The target is a bacterial ligand-binding SRPBCC domain-containing protein.

Target sequence: MKVALSTNIDLPPDEVWRRVQTPELLMHIAAPLVRFNMVNPAHASNFGEQERFLVDLTLFGLLPFGKQWIVPTVHMDDAAIWPKKLRDNGYSALITTWDHWITVEPDGERGTRYRDEVEVKAGLLTPFVWLFSQVFYRHRQRRWRALAERISGCSKR

Starting minibinder sequence: SDEAAVRIFAAAAAYLVAESSEDELDEFRARLRRAREEIDRSGASSLVRELLEVAEDWLNHVPREEARRFVDRVLQ

Every structure and binding outcome described here was computed, not measured.

## Variant 1: A12T

A12T, in the binder's first helix, made the design more likely to bind, by the model. Ala12 had only grazed the target's Val135, whereas threonine packed against Leu131, Phe132 and Val135 along a target helix. The larger, branched side chain probably filled space that alanine left empty. Elsewhere the binder's Ile8, Phe28 and Glu38 gained contacts, while its Val48 lost hold of target Phe128. The substitution was carried forward.

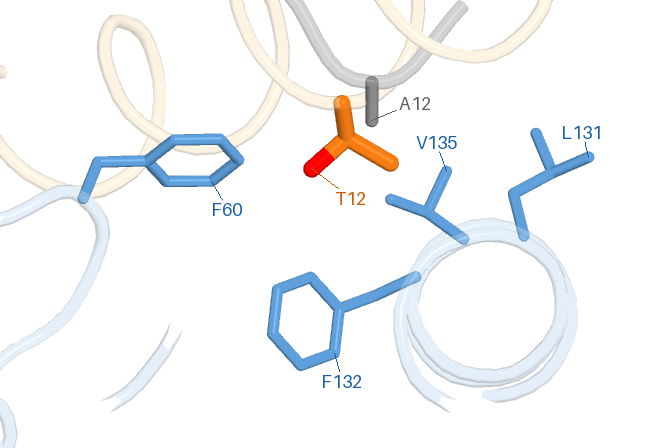
A12T beside target Leu131, Phe132 and Val135, with the old side chain gray, the new one orange and the target's residues blue. The close-ups each come from a single predicted structure, whose polar contacts are dashed; only those that persist from model to model count as bonds in the text.

## Variant 2: E38M

With E38M in helix 2, the model found binding about as likely as for the best design so far. Glu38 had rested against Leu124 in a target loop, but methionine found no lasting partner despite being more hydrophobic. That contact seemed to matter little, and Glu38 stayed.

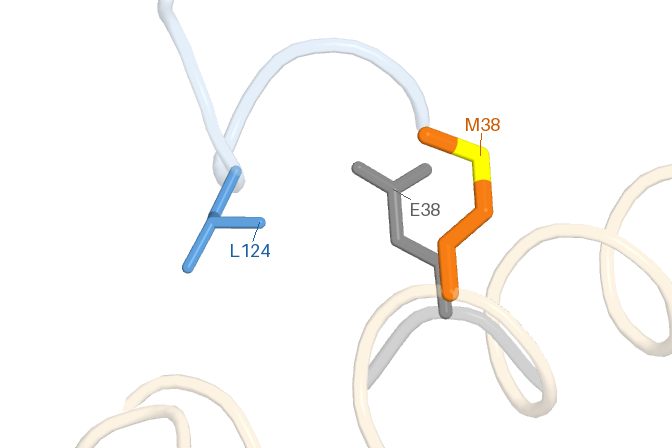
E38M and the target's Leu124.

## Variant 3: I8V

The model judged I8V, in helix 1, more likely to bind than the design carrying A12T alone. Valine is one carbon smaller than isoleucine, yet it met the same target residues, Leu59, Phe60 and Leu63, so the local contacts did not explain the gain. Farther away, binder Tyr15 reached target His139, binder Leu75 reached target Leu33, and binder Glu19 formed a salt bridge to target Arg142. The shorter side chain may have let the helices settle differently. I8V joined A12T.

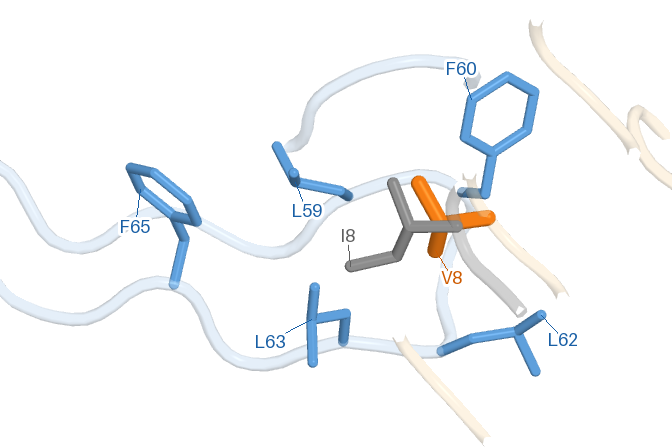
I8V among target Leu59, Phe60, Leu62, Leu63 and Phe65.

## Variant 4: F9M

Adding F9M in helix 1 raised the modelled likelihood of binding. Both phenylalanine and methionine lay against the target's Phe128, and the binder's Tyr15 lost its contact with target His139, so the gain did not come with any new partner. Perhaps a flexible hydrophobic chain fitted around Phe128 more easily than a rigid ring. The best design so far now carried I8V+F9M+A12T.

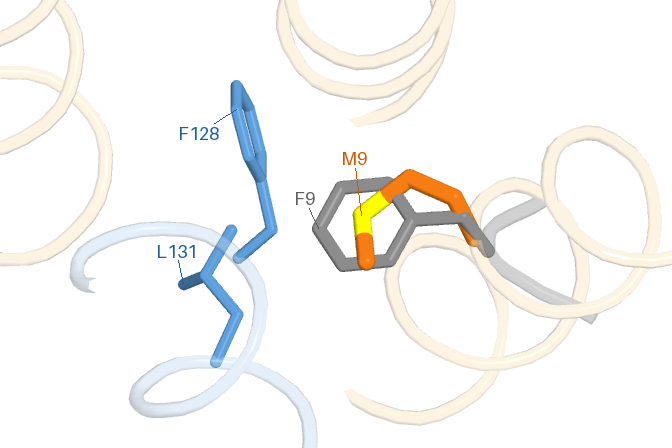
F9M next to target Phe128 and Leu131.

## Variant 5: L51Y

L51Y, in helix 3, left the design about as likely to bind in the model. Tyrosine preserved leucine's packing against target Phe128 and extended to Leu125. There was apparently room for a ring here, but the extra reach brought no advantage, and Leu51 was retained.

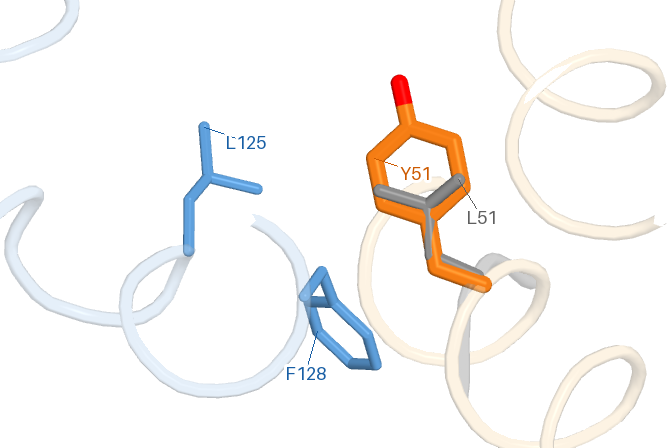
L51Y with target Leu125 and Phe128.

## Variant 6: A11M

The predicted chance of binding held steady with A11M in helix 1. Alanine already touched the target's Phe60, and methionine added nearby Leu62. Covering more of this hydrophobic patch may have only offset the cost of ordering a long side chain. The substitution was set aside.

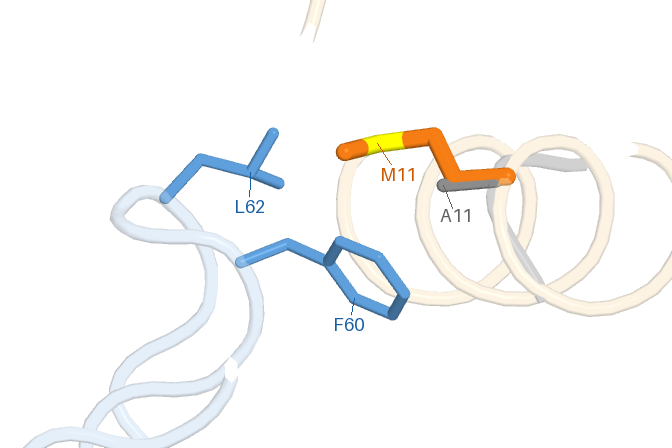
A11M near target Phe60 and Leu62.

## Variant 7: I39F

By the model, I39F in helix 2 was neither more nor less likely to bind than the best design so far. Phenylalanine kept isoleucine's contact with target Phe128 and also reached Leu124, which the binder's Ser42 no longer touched. This looked like an even trade, and Ile39 remained.

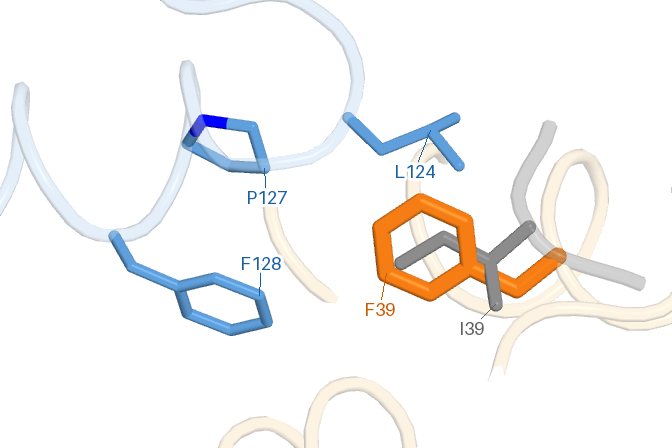
I39F alongside target Leu124, Pro127 and Phe128.

## Variant 8: V48K

Placing a lysine in helix 3 through V48K made no real difference to the predicted likelihood of binding. Val48 had only skimmed target Leu124, Leu125 and Phe128. Lysine packed against the leucines, presumably using its hydrocarbon stem while its charged tip stayed in water. It was not carried forward.

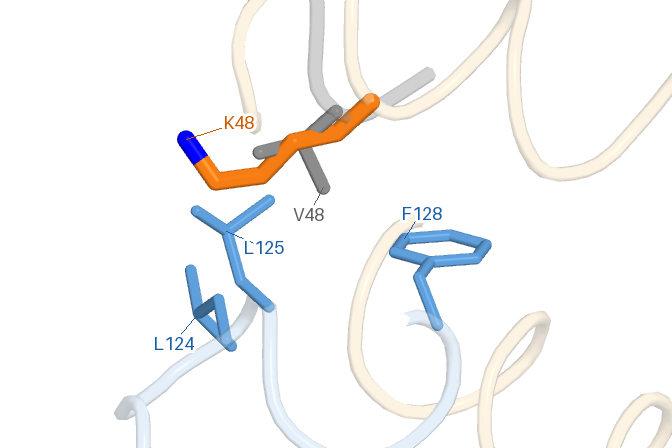
V48K beside target Leu124, Leu125 and Phe128.

## Variant 9: S42R

S42R, toward the end of helix 2, came out about equally likely to bind in the model. Serine and arginine each touched the target's Leu124, which offers nothing for a positive charge to pair with. Such indifference to size and charge suggested an exposed position on the rim. Ser42 was kept.

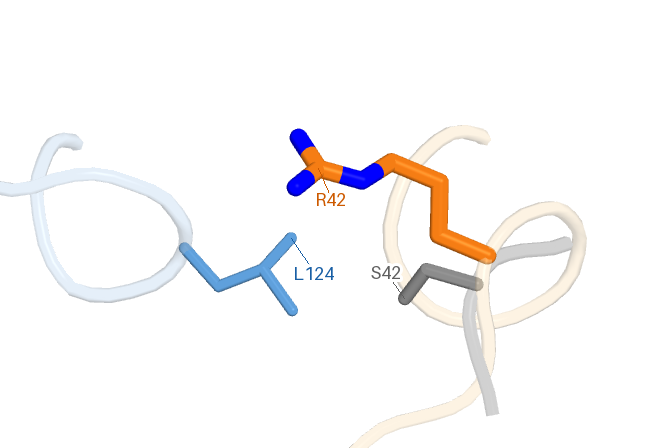
S42R and the target's Leu124.

## Variant 10: L51T

L51T made the design less likely to bind, by the model. Like leucine, threonine at this helix 3 position touched target Phe128, but the binder's Ala4 and Val8 lost contact with target Leu63 and Leu59, respectively, even as its Tyr15 and Val48 gained partners. Since tyrosine had been tolerated, the position probably needed a sizeable nonpolar surface, which the short, polar threonine could not supply. Leu51 stayed in place.

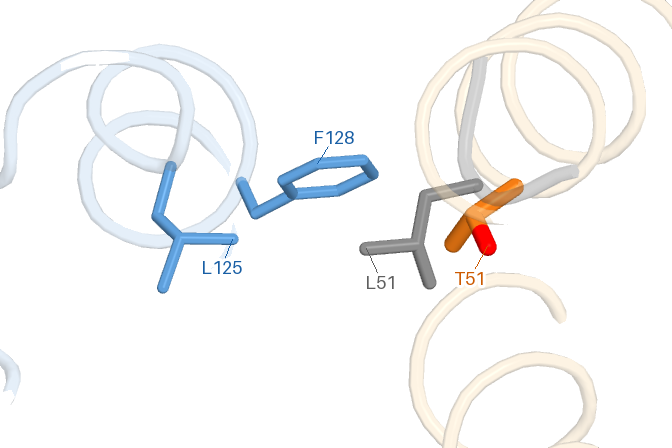
L51T with target Leu125 and Phe128.

## Variant 11: A44P

Binding was predicted to be about as likely with A44P, in the loop between helices 2 and 3, as without it. Alanine had scarcely reached target Leu124, and proline made no persistent contact. The loop seemed to accept a stiffer backbone while contributing little to the interface. The substitution was not adopted.

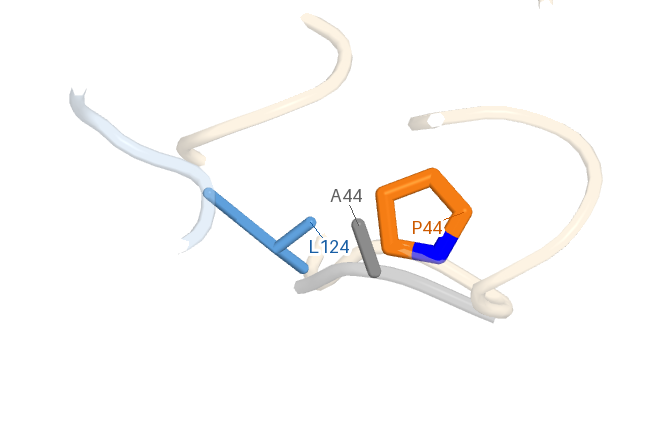
A44P near the target's Leu124.

## Variant 12: A55W

With A55W in helix 3, the model rated the design far less likely to bind. Ala55 had only brushed target Leu131, while tryptophan pressed against both Phe128 and Leu131. Although the binder's Tyr15 and Val48 also gained contacts, its Ala4 parted from target Leu63 and its Arg31 from target Met1. The bulky indole probably acted as a wedge in a tight space, disturbing the binder's own packing or its seating on the target. Ala55 was retained.

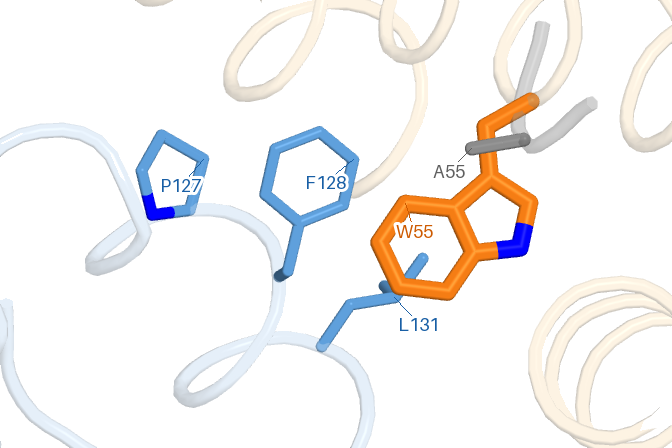
A55W among target Pro127, Phe128 and Leu131.

## Variant 13: A11S

A11S, in helix 1, left the modelled odds of binding essentially unchanged. Serine lay against target Phe60 just as alanine had. With methionine also neutral here, this contact appeared to demand neither a particular size nor a strictly nonpolar side chain. Ala11 stayed.

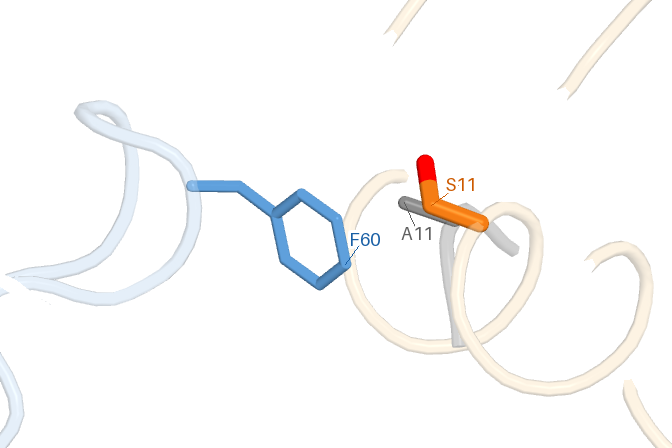
A11S next to the target's Phe60.

## Variant 14: V8A

Trimming a helix 1 side chain with V8A gave a design about as likely to bind, by the model, as the best design so far. Alanine held on to target Phe60 and Leu63 but no longer reached Leu59, and binder Leu75 lost target Phe60. Given that valine had beaten isoleucine, avoiding excess bulk at position 8 may have mattered more than making every available contact. Val8 was kept.

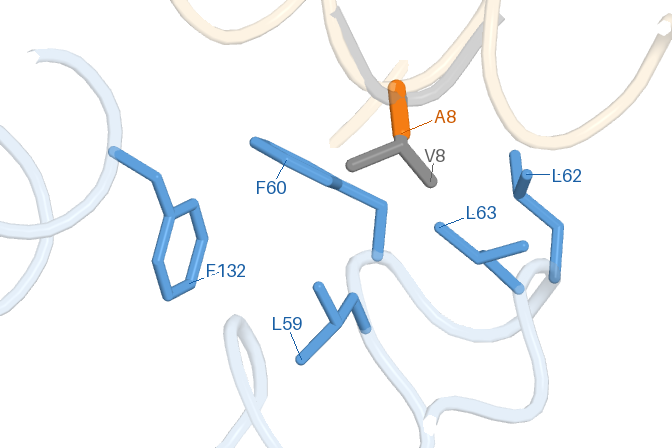
V8A with target Leu59, Phe60, Leu62, Leu63 and Phe132.

## Variant 15: A5F

The model saw no clear shift in the likelihood of binding from A5F, near the start of helix 1. Phenylalanine turned alanine's glancing touch on target Leu63 into proper packing. That is a reasonable hydrophobic match, but perhaps too peripheral to count for much, and it was not taken forward.

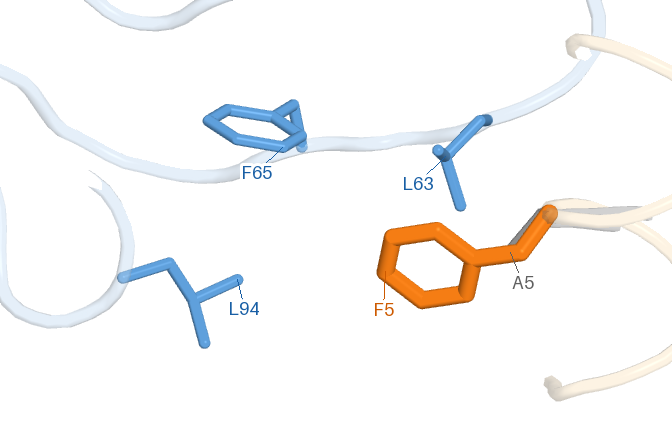
A5F near target Leu63, Phe65 and Leu94.

## Variant 16: R31G

R31G removed a side chain from helix 2 and left the design about equally likely to bind in the model. Arginine had lain against target Met1 and Trp130, which glycine hardly reached. Meanwhile the binder's Met9 and its own Leu59 picked up target Leu131. Either those contacts compensated or the arginine had contributed little. Arg31 remained.

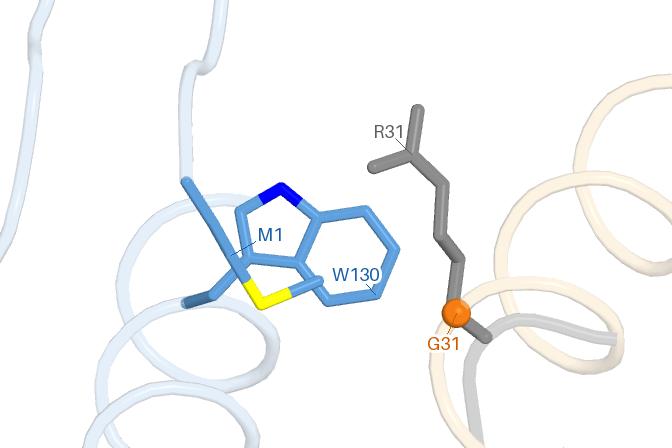
R31G beside target Met1 and Trp130.

## Variant 17: E19W

For E19W, late in helix 1, predicted binding was no more or less likely. Glu19 had formed a salt bridge with target Arg142 in some earlier structures, but in the best design so far the two were only just in contact. Tryptophan found no stable partner. There was probably little to lose from so intermittent a pairing, and the substitution was dropped.

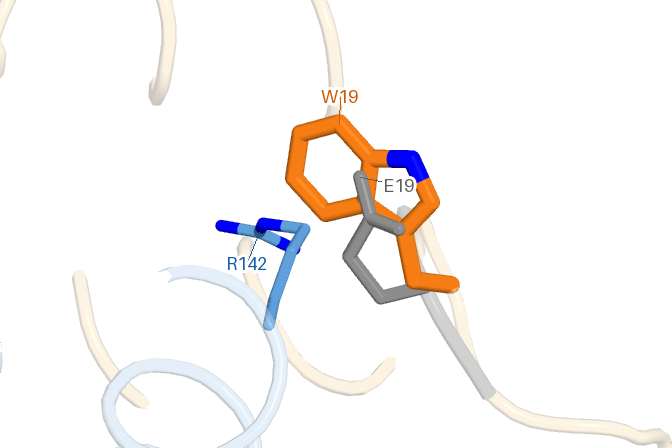
E19W and the target's Arg142.

## Variant 18: L16R

L16R, in helix 1, produced a design that was far less likely to bind, by the model. Leucine had nestled against target Leu131, Gln134 and Val135. Arginine still touched Leu131 and Val135, but gave up Gln134 and brought its positive charge close to the target's Arg138. The binder's Phe28 and Leu32 also came away from target Leu131. Charge repulsion and the disruption of a hydrophobic cluster were the likely causes, though this variant could not separate them. Leu16 was kept.

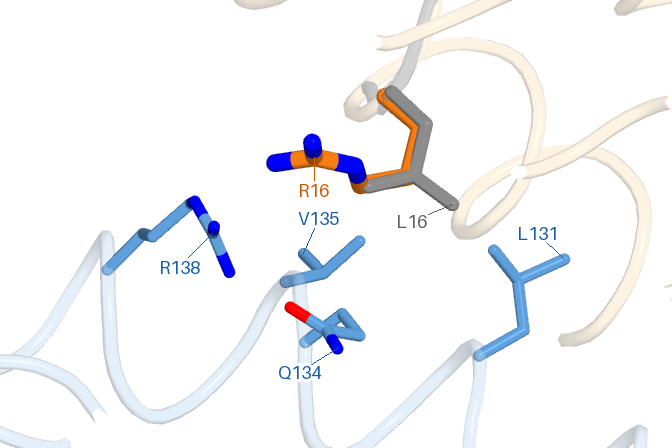
L16R among target Leu131, Gln134, Val135 and Arg138.

## Variant 19: T12I

After T12I in helix 1, the computed likelihood of binding was much the same. Isoleucine retained threonine's contacts with target Leu131, Phe132 and Val135 and added Phe60. Nearby, binder Val8 exchanged target Leu59 for Leu62, and binder Ala4 lost target Leu63. Threonine and isoleucine both branch at the beta carbon, so the earlier gain over alanine probably came from filling space and did not require the hydroxyl. Thr12 stayed.

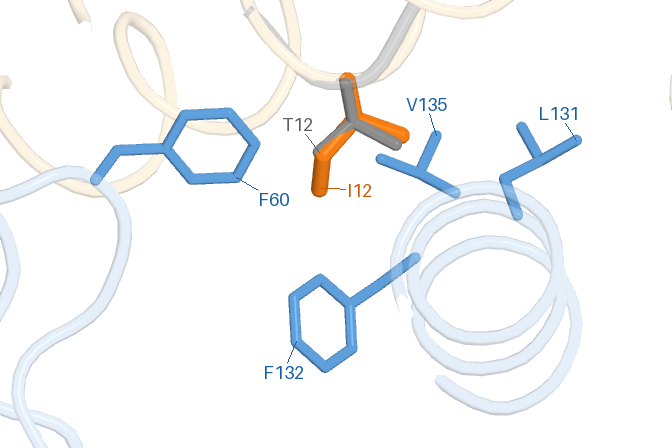
T12I with target Phe60, Leu131, Phe132 and Val135.

## The final design

The best design overall was variant 4, carrying I8V+F9M+A12T. By the model it was far more likely to bind than the starting design, and its interface was predicted with confidence.

Final sequence: SDEAAVRVMAATAAYLVAESSEDELDEFRARLRRAREEIDRSGASSLVRELLEVAEDWLNHVPREEARRFVDRVLQ

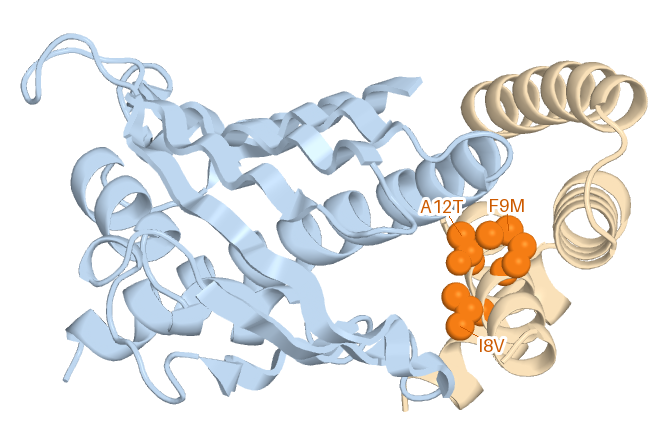
The whole final complex, with the target pale blue, the binder pale orange and the side chains of I8V+F9M+A12T as orange spheres.

## What this target wants from a binder

The predictions favored closely fitted, mostly nonpolar side chains against the target helix bearing Phe128, Leu131, Phe132 and Val135, and against the target patch of Leu59, Phe60 and Leu63. On the binder's first helix, that meant a small residue at position 8 (valine or alanine), methionine over phenylalanine at 9, a branched residue at 12 (threonine or isoleucine) and leucine at 16. On helix 3, they favored leucine or tyrosine at 51 and the small alanine at 55.

In the final model, binder Phe28, Leu32 and Leu52 also packed against that target helix, and binder Val74 and Leu75 covered target Phe60. Binder Tyr15 hydrogen-bonded to target Arg142, and binder Glu24 formed a salt bridge with target Arg138. None of these positions was varied, so their individual importance was untested.

The substitutions tried at binder positions 5, 11, 19, 31, 38, 39, 42, 44 and 48 made little predicted difference, even when they added contacts. The predictions favored avoiding a short polar residue at 51 and, above all, a bulky ring at 55 or a positive charge at 16, next to the target's Arg138.